The starting design is a nanobody that sits against a mostly helical face of TAC, a phage tail assembly chaperone from Alicyclobacillus. All the structures and effects on binding described here come from computer prediction, with no laboratory test behind them.

Target sequence: MRLELNDLQTGAYAMVRDKAPWGLLKRVAKYVGNNEPDADEQDALFAEILSRMVTEWNVKDEDGNDVPIPSKATAEQLDLVDGQIIMRIINHVRNVLAGVNTDPNSETASSTS

Starting nanobody: QVQLQESGGGLEQAGDSLRLSCAASGLTPDAIVEGWFRQAPGKEREFVAYIIVAFGLTYYTNSVKGRFTISRDNAKNTVYLQMNSLKPEDTAVYYCARSLSYRRFTKESRYDYWGQGTQVTVSS

Here is the predicted structure of the unmutated complex.
Amino acid sequence: MRLELNDLQTGAYAMVRDKAPWGLLKRVAKYVGNNEPDADEQDALFAEILSRMVTEWNVKDEDGNDVPIPSKATAEQLDLVDGQIIMRIINHVRNVLAGVNTDPNSETASSTS
Amino acid sequence: QVQLQESGGGLEQAGDSLRLSCAASGLTPDAIVEGWFRQAPGKEREFVAYIIVAFGLTYYTNSVKGRFTISRDNAKNTVYLQMNSLKPEDTAVYYCARSLSYRRFTKESRYDYWGQGTQVTVSS
Repeated sequence: MRLELNDLQTGAYAMVRDKAPWGLLKRVAKYVGNNEPDADEQDALFAEILSRMVTEWNVKDEDGNDVPIPSKATAEQLDLVDGQIIMRIINHVRNVLAGVNTDPNSETASSTS
Repeated sequence: QVQLQESGGGLEQAGDSLRLSCAASGLTPDAIVEGWFRQAPGKEREFVAYIIVAFGLTYYTNSVKGRFTISRDNAKNTVYLQMNSLKPEDTAVYYCARSLSYRRFTKESRYDYWGQGTQVTVSS
């Protein structure tokens, strides 16, 4: 699915998968609702979500330099991406993982804090 | 302008419970992570808990595990800290914060928006 990012960065977009790999679904489900992962494990999970779910983007950092797709970017390169872009991608991934992709009436997103 | 406002602080006795709230005012941007930090007199501000907003994943510093619970009400755009079994060592100013960073959420330098703090005092 193409996510338009033009309101956050002119001309920007991301191609994000409409289905999560089974191994990623398993990892996310393991932690939701009853989790004890340490902070490093949660950082690694977040990075894995970005890496597996984003297949293409034309995102630039604050200096106008191209940032590689998350599977090819360093952690430091991803630190320079506008957090609003990251959040929009993550919100889409949440909907994919919950099975509520593109439904305008979806109220089934997780209510867990 | 993003404005975070903590509430619910006060004076409690050891063993008591207290619930802190953090409300975002106006058109506050969504956050990747919402967190609580605390600062005791004469000490550096330290991490307490965070929640990853999209997934509800939580993490706690060791000294509060099993006693404190972070939660979020998405409809109210409000994060809570339920503090049970309070100890005098929990005495501090508690700050809520929001992060747009994608990693290292226990580090206060990763948080972009901060509340003004609410005092929690626990007497023995």

Residues are numbered sequentially along each chain, without an antibody numbering scheme. The nanobody's CDR1 rests on the target's F46, I86 and M87. CDR2 stretches from around the target's Q42 to R94, while CDR3 brings both hydrophobic and positively charged side chains to an area that includes the target's D43, E76 and D79. Each trial makes a mutation in the parent sequence, meaning the best design so far, and is compared with it.

## Trial 1: position 103

The first mutation is R to Y at position 103, in CDR3. The arginine lies against the target's D43 and A75 and forms salt bridges with E76 and D79. Predicted binding is greatly reduced, and the model cannot place the nanobody with confidence. A neutral tyrosine probably cannot stand in for a positive charge among these acidic residues.

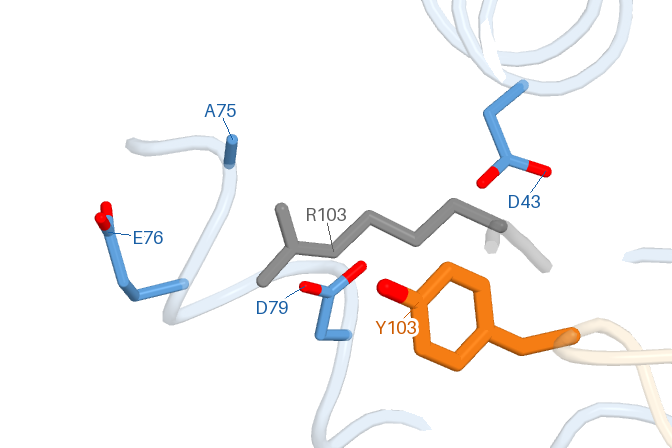
R to Y at position 103 near the target's D43, A75, E76 and D79, with the old side chain in gray, the new one in orange and target residues in blue. The close-ups each come from a single predicted structure, whose polar contacts are dashed; the text follows the consensus of the predictions, so the two can differ.

## Trial 2: position 29

Next is P to V at position 29, a CDR1 residue with no consistent target contact. The mutant should bind about as well as the parent sequence. Valine makes no lasting contact either, which may explain the indifference. The proline stays.

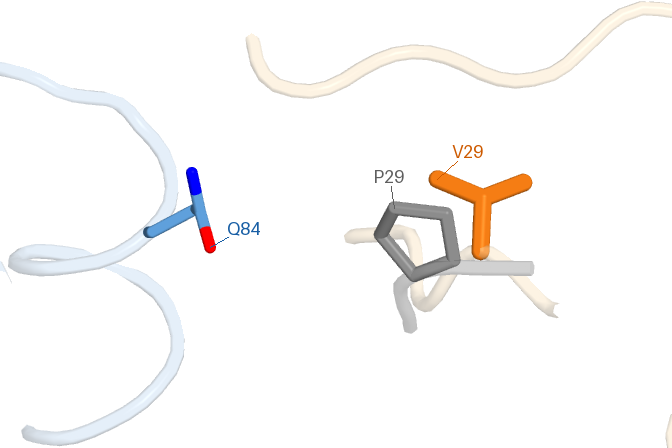
P to V at position 29, shown with the target's Q84.

## Trial 3: position 103

R to I at position 103 replaces the arginine that pairs with the target's E76 and D79. This variant is predicted to bind far more weakly than the parent sequence, and no reliable binding arrangement emerges. Isoleucine is short and nonpolar, so it likely leaves those carboxylates without their partner.

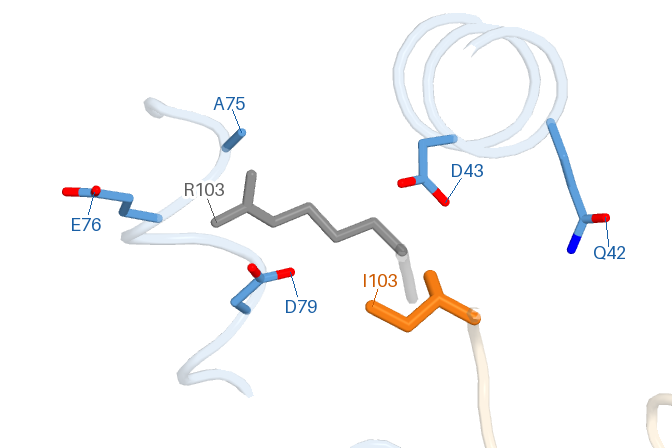
R to I at position 103, with the target's Q42, D43, A75, E76 and D79.

## Trial 4: position 100

L to F at position 100 changes a CDR3 leucine that rests on the target's M87. The variant shows reduced binding in the model. Phenylalanine touches both G83 and M87 on the target, but the nanobody's D30 loses contact with M87 and its F55 with R94. The rigid ring may be too bulky, nudging other loops out of place.

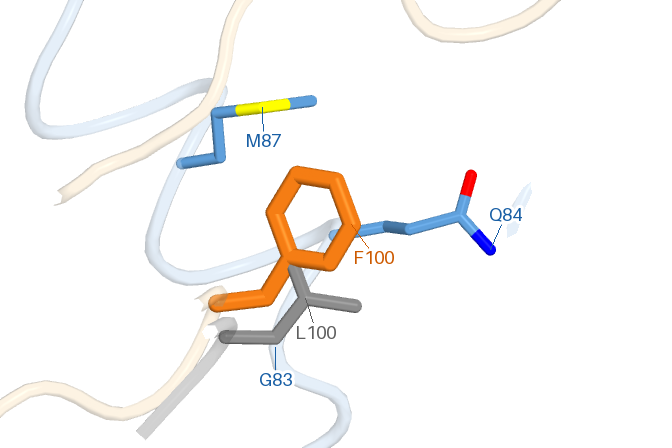
L to F at position 100 beside the target's G83, Q84 and M87.

## Trial 5: position 51

I to S at position 51 alters a CDR2 residue that has no regular contact with the target. With this mutation, engagement is expected to be severely impaired. Serine makes no stable contact either, so the contacts do not explain the loss. This isoleucine usually points into a nanobody's core, and it may brace CDR2 from behind.

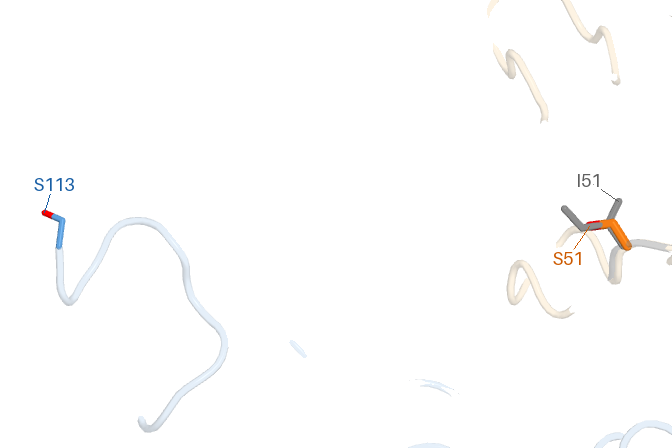
I to S at position 51, shown with the target's S113.

## Trial 6: position 105

F to Y at position 105 adds a hydroxyl to a CDR3 ring that only grazes the target's D43 and F46. Predicted binding is reduced. Tyrosine brushes the same residues, and the nanobody's Y102 gains packing against the target's A75, so the contacts offer no clear cause. The site may simply disfavor a polar group.

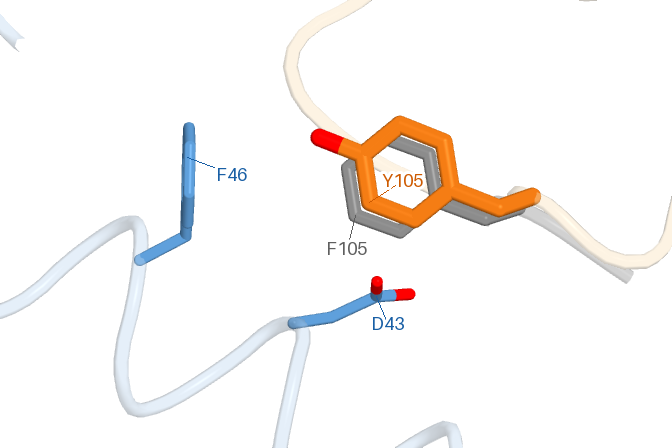
F to Y at position 105 near the target's D43 and F46.

## Trial 7: position 50

Y to L at position 50 removes a CDR2 tyrosine that leans on the target's Q42 and hydrogen bonds to it. The mutant should bind much less tightly than the parent sequence, and its placement is uncertain. Leucine has neither the ring nor the hydroxyl, and it likely makes a poor partner for the glutamine.

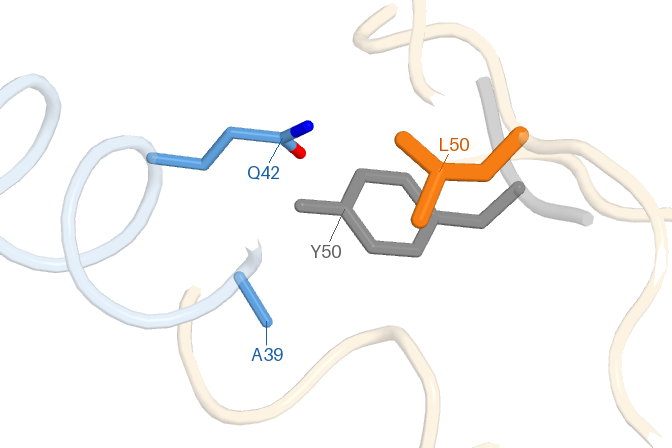
Y to L at position 50, with the target's A39 and Q42.

## Trial 8: position 102

Y to S at position 102 shrinks a CDR3 residue that sits against the target's F46, L78 and D79 and hydrogen bonds to the backbone of A75. The variant is computed to bind far more weakly, with no dependable docking position. Serine keeps a hydroxyl but probably leaves a largely hydrophobic pocket empty.

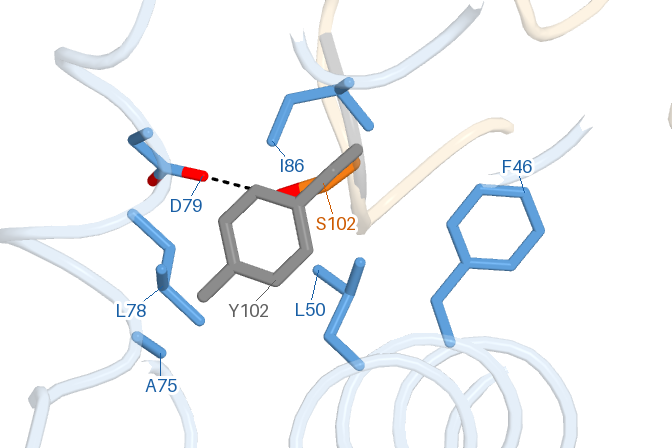
Y to S at position 102 among the target's F46, L50, A75, L78, D79 and I86.

## Trial 9: position 59

Y to R at position 59 replaces a CDR2 ring lying over the target's D38 and A39. The variant shows reduced predicted binding. Arginine only skims the target's E36, P37, D38, A39 and Q42, although the nanobody's F105 settles more firmly on the target's F46. Despite the acidic neighbors, a flat ring seems to suit this surface better than a flexible, charged chain.

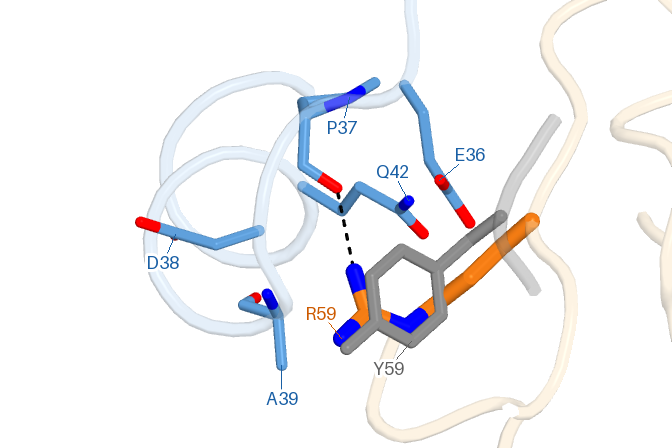
Y to R at position 59 beside the target's E36, P37, D38, A39 and Q42.

## Trial 10: position 102

Y to W at position 102 enlarges the ring that meets the target's F46, L78 and D79 and bonds to the backbone of A75. With this mutation, engagement is expected to be enhanced. Tryptophan fits against the target's F46, A47, A75 and L78, and a hydrogen bond to D79 replaces the one to A75. The indole probably fills the pocket more completely while still offering a donor at its polar rim. This variant becomes the parent sequence.

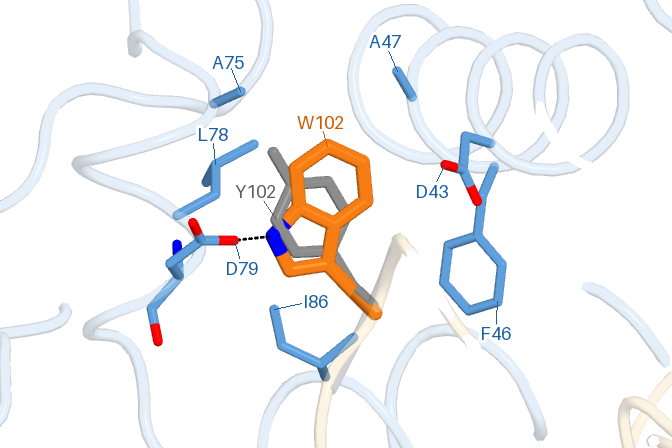
Y to W at position 102 among the target's D43, F46, A47, A75, L78, D79 and I86.

## Trial 11: position 104

R to V at position 104 changes a CDR3 residue whose backbone hydrogen bonds to the target's D43. Predicted binding is reduced. That bond survives with valine, leaving no obvious explanation in the contacts. Losing a positive charge near an acidic surface could matter, as could a branched side chain's effect on loop shape.

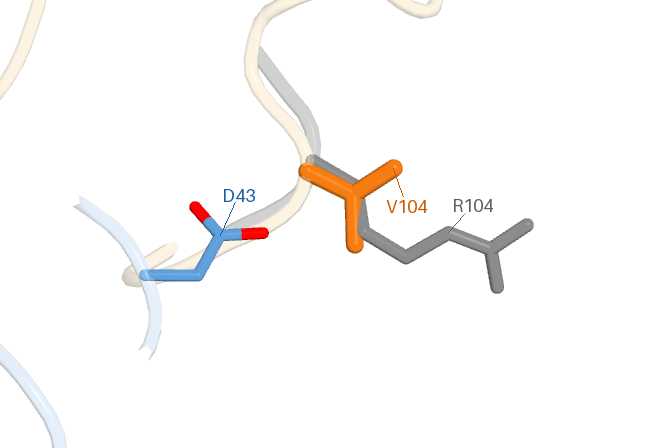
R to V at position 104 next to the target's D43.

## Trial 12: position 105

F to D at position 105 swaps out the phenylalanine in light contact with the target's D43 and F46. The mutant should bind far less tightly than the parent sequence, and the model finds no convincing fit. Aspartate may be repelled by D43. Taken with the tyrosine result, this suggests that the nonpolar ring matters more than its slight contacts imply, perhaps by supporting CDR3.

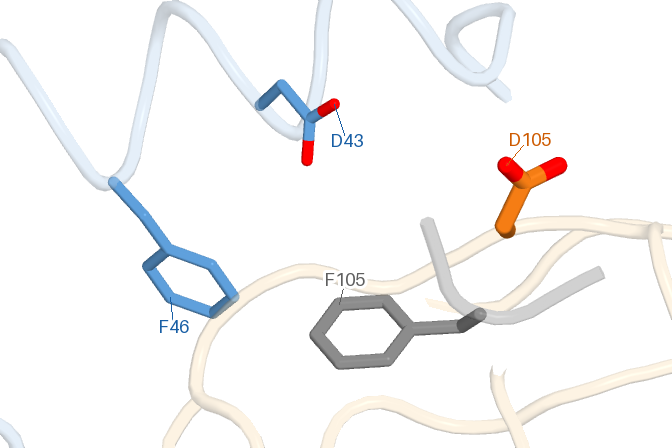
F to D at position 105 near the target's D43 and F46.

## Trial 13: position 52

I to T at position 52 trims a CDR2 side chain that, in the parent sequence, touches the target's Q42 and F46. The variant is predicted to bind more strongly. Threonine keeps only the F46 contact, but the nanobody's F55 now reaches the target's F46 and L97, and its L57 meets V32. The smaller residue may let the rest of the loop settle closer. The new parent sequence carries both T52 and W102.

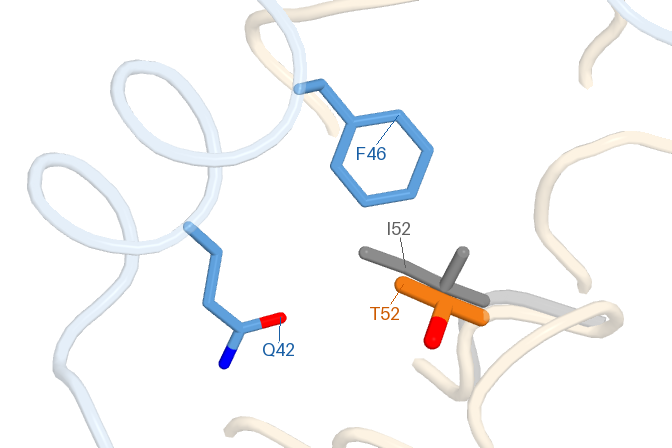
I to T at position 52, with the target's Q42 and F46.

## Trial 14: position 103

R to F at position 103 puts an aromatic ring in place of the arginine bridging the target's E76 and D79. The variant shows sharply reduced binding in the model and cannot be positioned reliably. As with tyrosine and isoleucine, the missing positive charge is the likely cause.

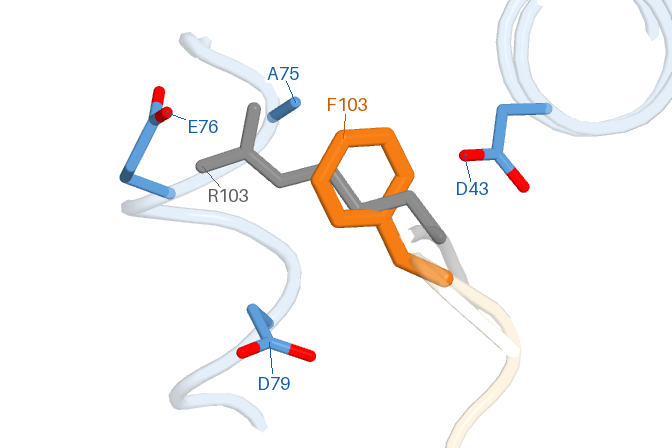
R to F at position 103, with the target's D43, A75, E76 and D79.

## Trial 15: position 50

Y to G at position 50 deletes the side chain that holds the target's Q42 through packing and a hydrogen bond. Engagement is expected to be badly impaired, and the modelled complex is uncertain. Glycine can supply neither interaction and may also loosen the strand leading into CDR2.

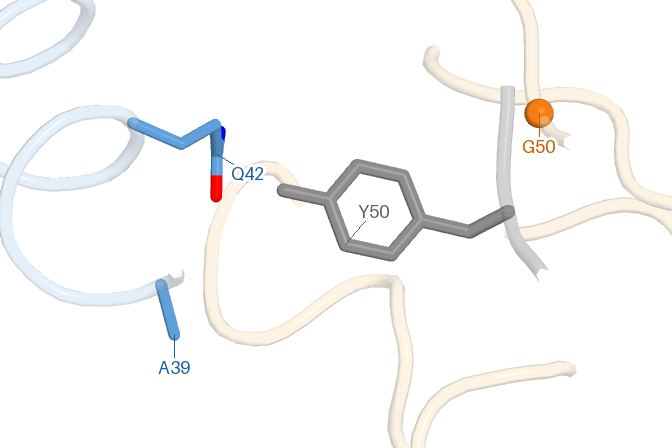
Y to G at position 50, with the target's A39 and Q42.

## Trial 16: position 50

Y to V at position 50 exchanges the same partner of the target's Q42 for a small branched residue. Predicted binding is greatly reduced, again without a well-defined placement. Valine is at home in a beta strand, so the problem it shares with leucine and glycine is more likely the loss of tyrosine's reach and hydroxyl.

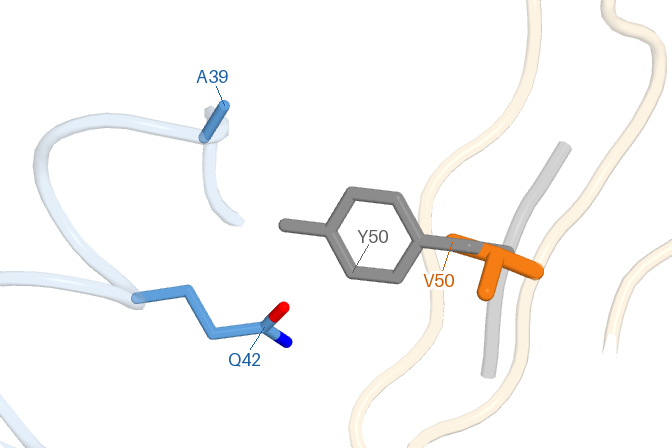
Y to V at position 50, with the target's A39 and Q42.

## Trial 17: position 59

Y to R at position 59 returns, now alongside T52 and W102, with the tyrosine still covering the target's D38 and A39. The mutant should bind much less tightly than the parent sequence. This time arginine rests on both residues and hydrogen bonds to the backbone of the target's P37. However, the nanobody's L100 loses contact with the target's M87, and its W102 with L50. Accommodating arginine may shift the nanobody at the expense of packing elsewhere.

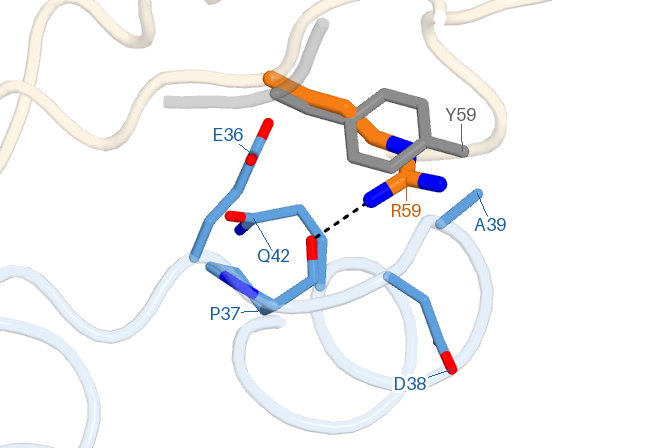
Y to R at position 59, with the target's E36, P37, D38, A39 and Q42.

## Trial 18: position 100

L to M at position 100 changes the leucine that now contacts the target's G83 and M87. The variant is predicted to bind about as strongly as the parent sequence. Methionine keeps those contacts and also reaches Q84. Its flexible chain probably adapts where phenylalanine's ring does not, but it brings no clear gain, so leucine stays.

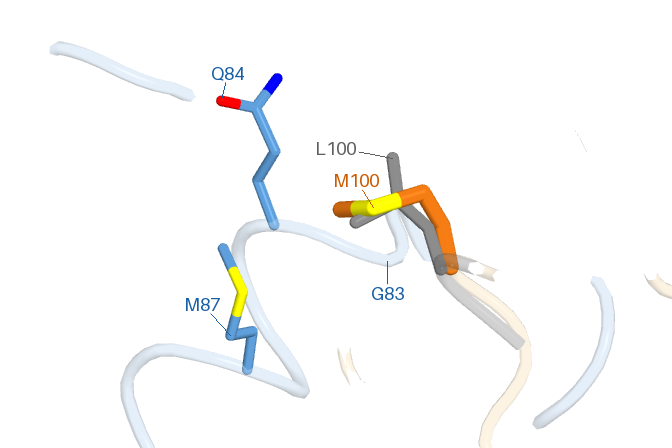
L to M at position 100 beside the target's G83, Q84 and M87.

## What this target wants

The best design comes from trial 13 and carries Y to W at position 102 and I to T at position 52. It is predicted to bind far better than the starting nanobody, and its interface is modelled with confidence.

Final nanobody: QVQLQESGGGLEQAGDSLRLSCAASGLTPDAIVEGWFRQAPGKEREFVAYITVAFGLTYYTNSVKGRFTISRDNAKNTVYLQMNSLKPEDTAVYYCARSLSWRRFTKESRYDYWGQGTQVTVSS

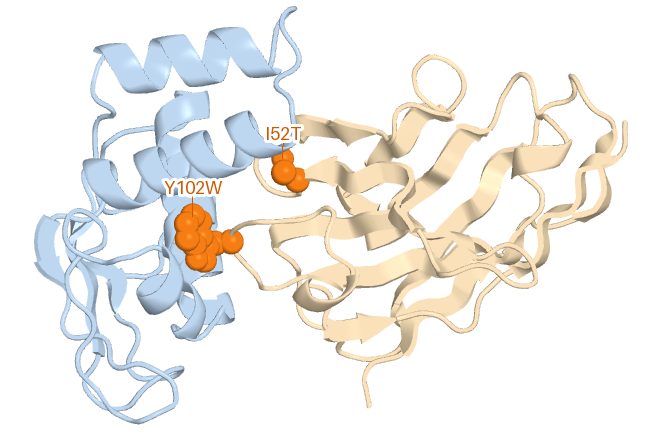
The whole final complex, with the target in pale blue, the nanobody in pale orange and the side chains that differ from the start as orange spheres.

The predictions favor hydrophobic coverage around the target's F46, which the nanobody's I32, T52, F55 and W102 all touch. Position 102 does best with a large aromatic that can also donate a hydrogen bond. At position 52, threonine beats the larger isoleucine, apparently by making room for its neighbors. Position 100 accepts leucine or methionine against the target's M87, while phenylalanine fares worse.

Around that core, the predictions favor keeping the polar anchors. The nanobody's R103 pairs with the target's E76 and D79, and its R110, never mutated here, also pairs with D79. Position 50 prefers tyrosine for the target's Q42, and position 59 prefers tyrosine to arginine over D38 and A39.

The changes to avoid, by these predictions, are uncharged hydrophobic or aromatic residues at 103, nonpolar replacements for Y50, a small residue at 102 and added polarity at 105. The nanobody's I51 and R104 are also worth keeping, since a side chain can matter even when it makes little direct contact with the target.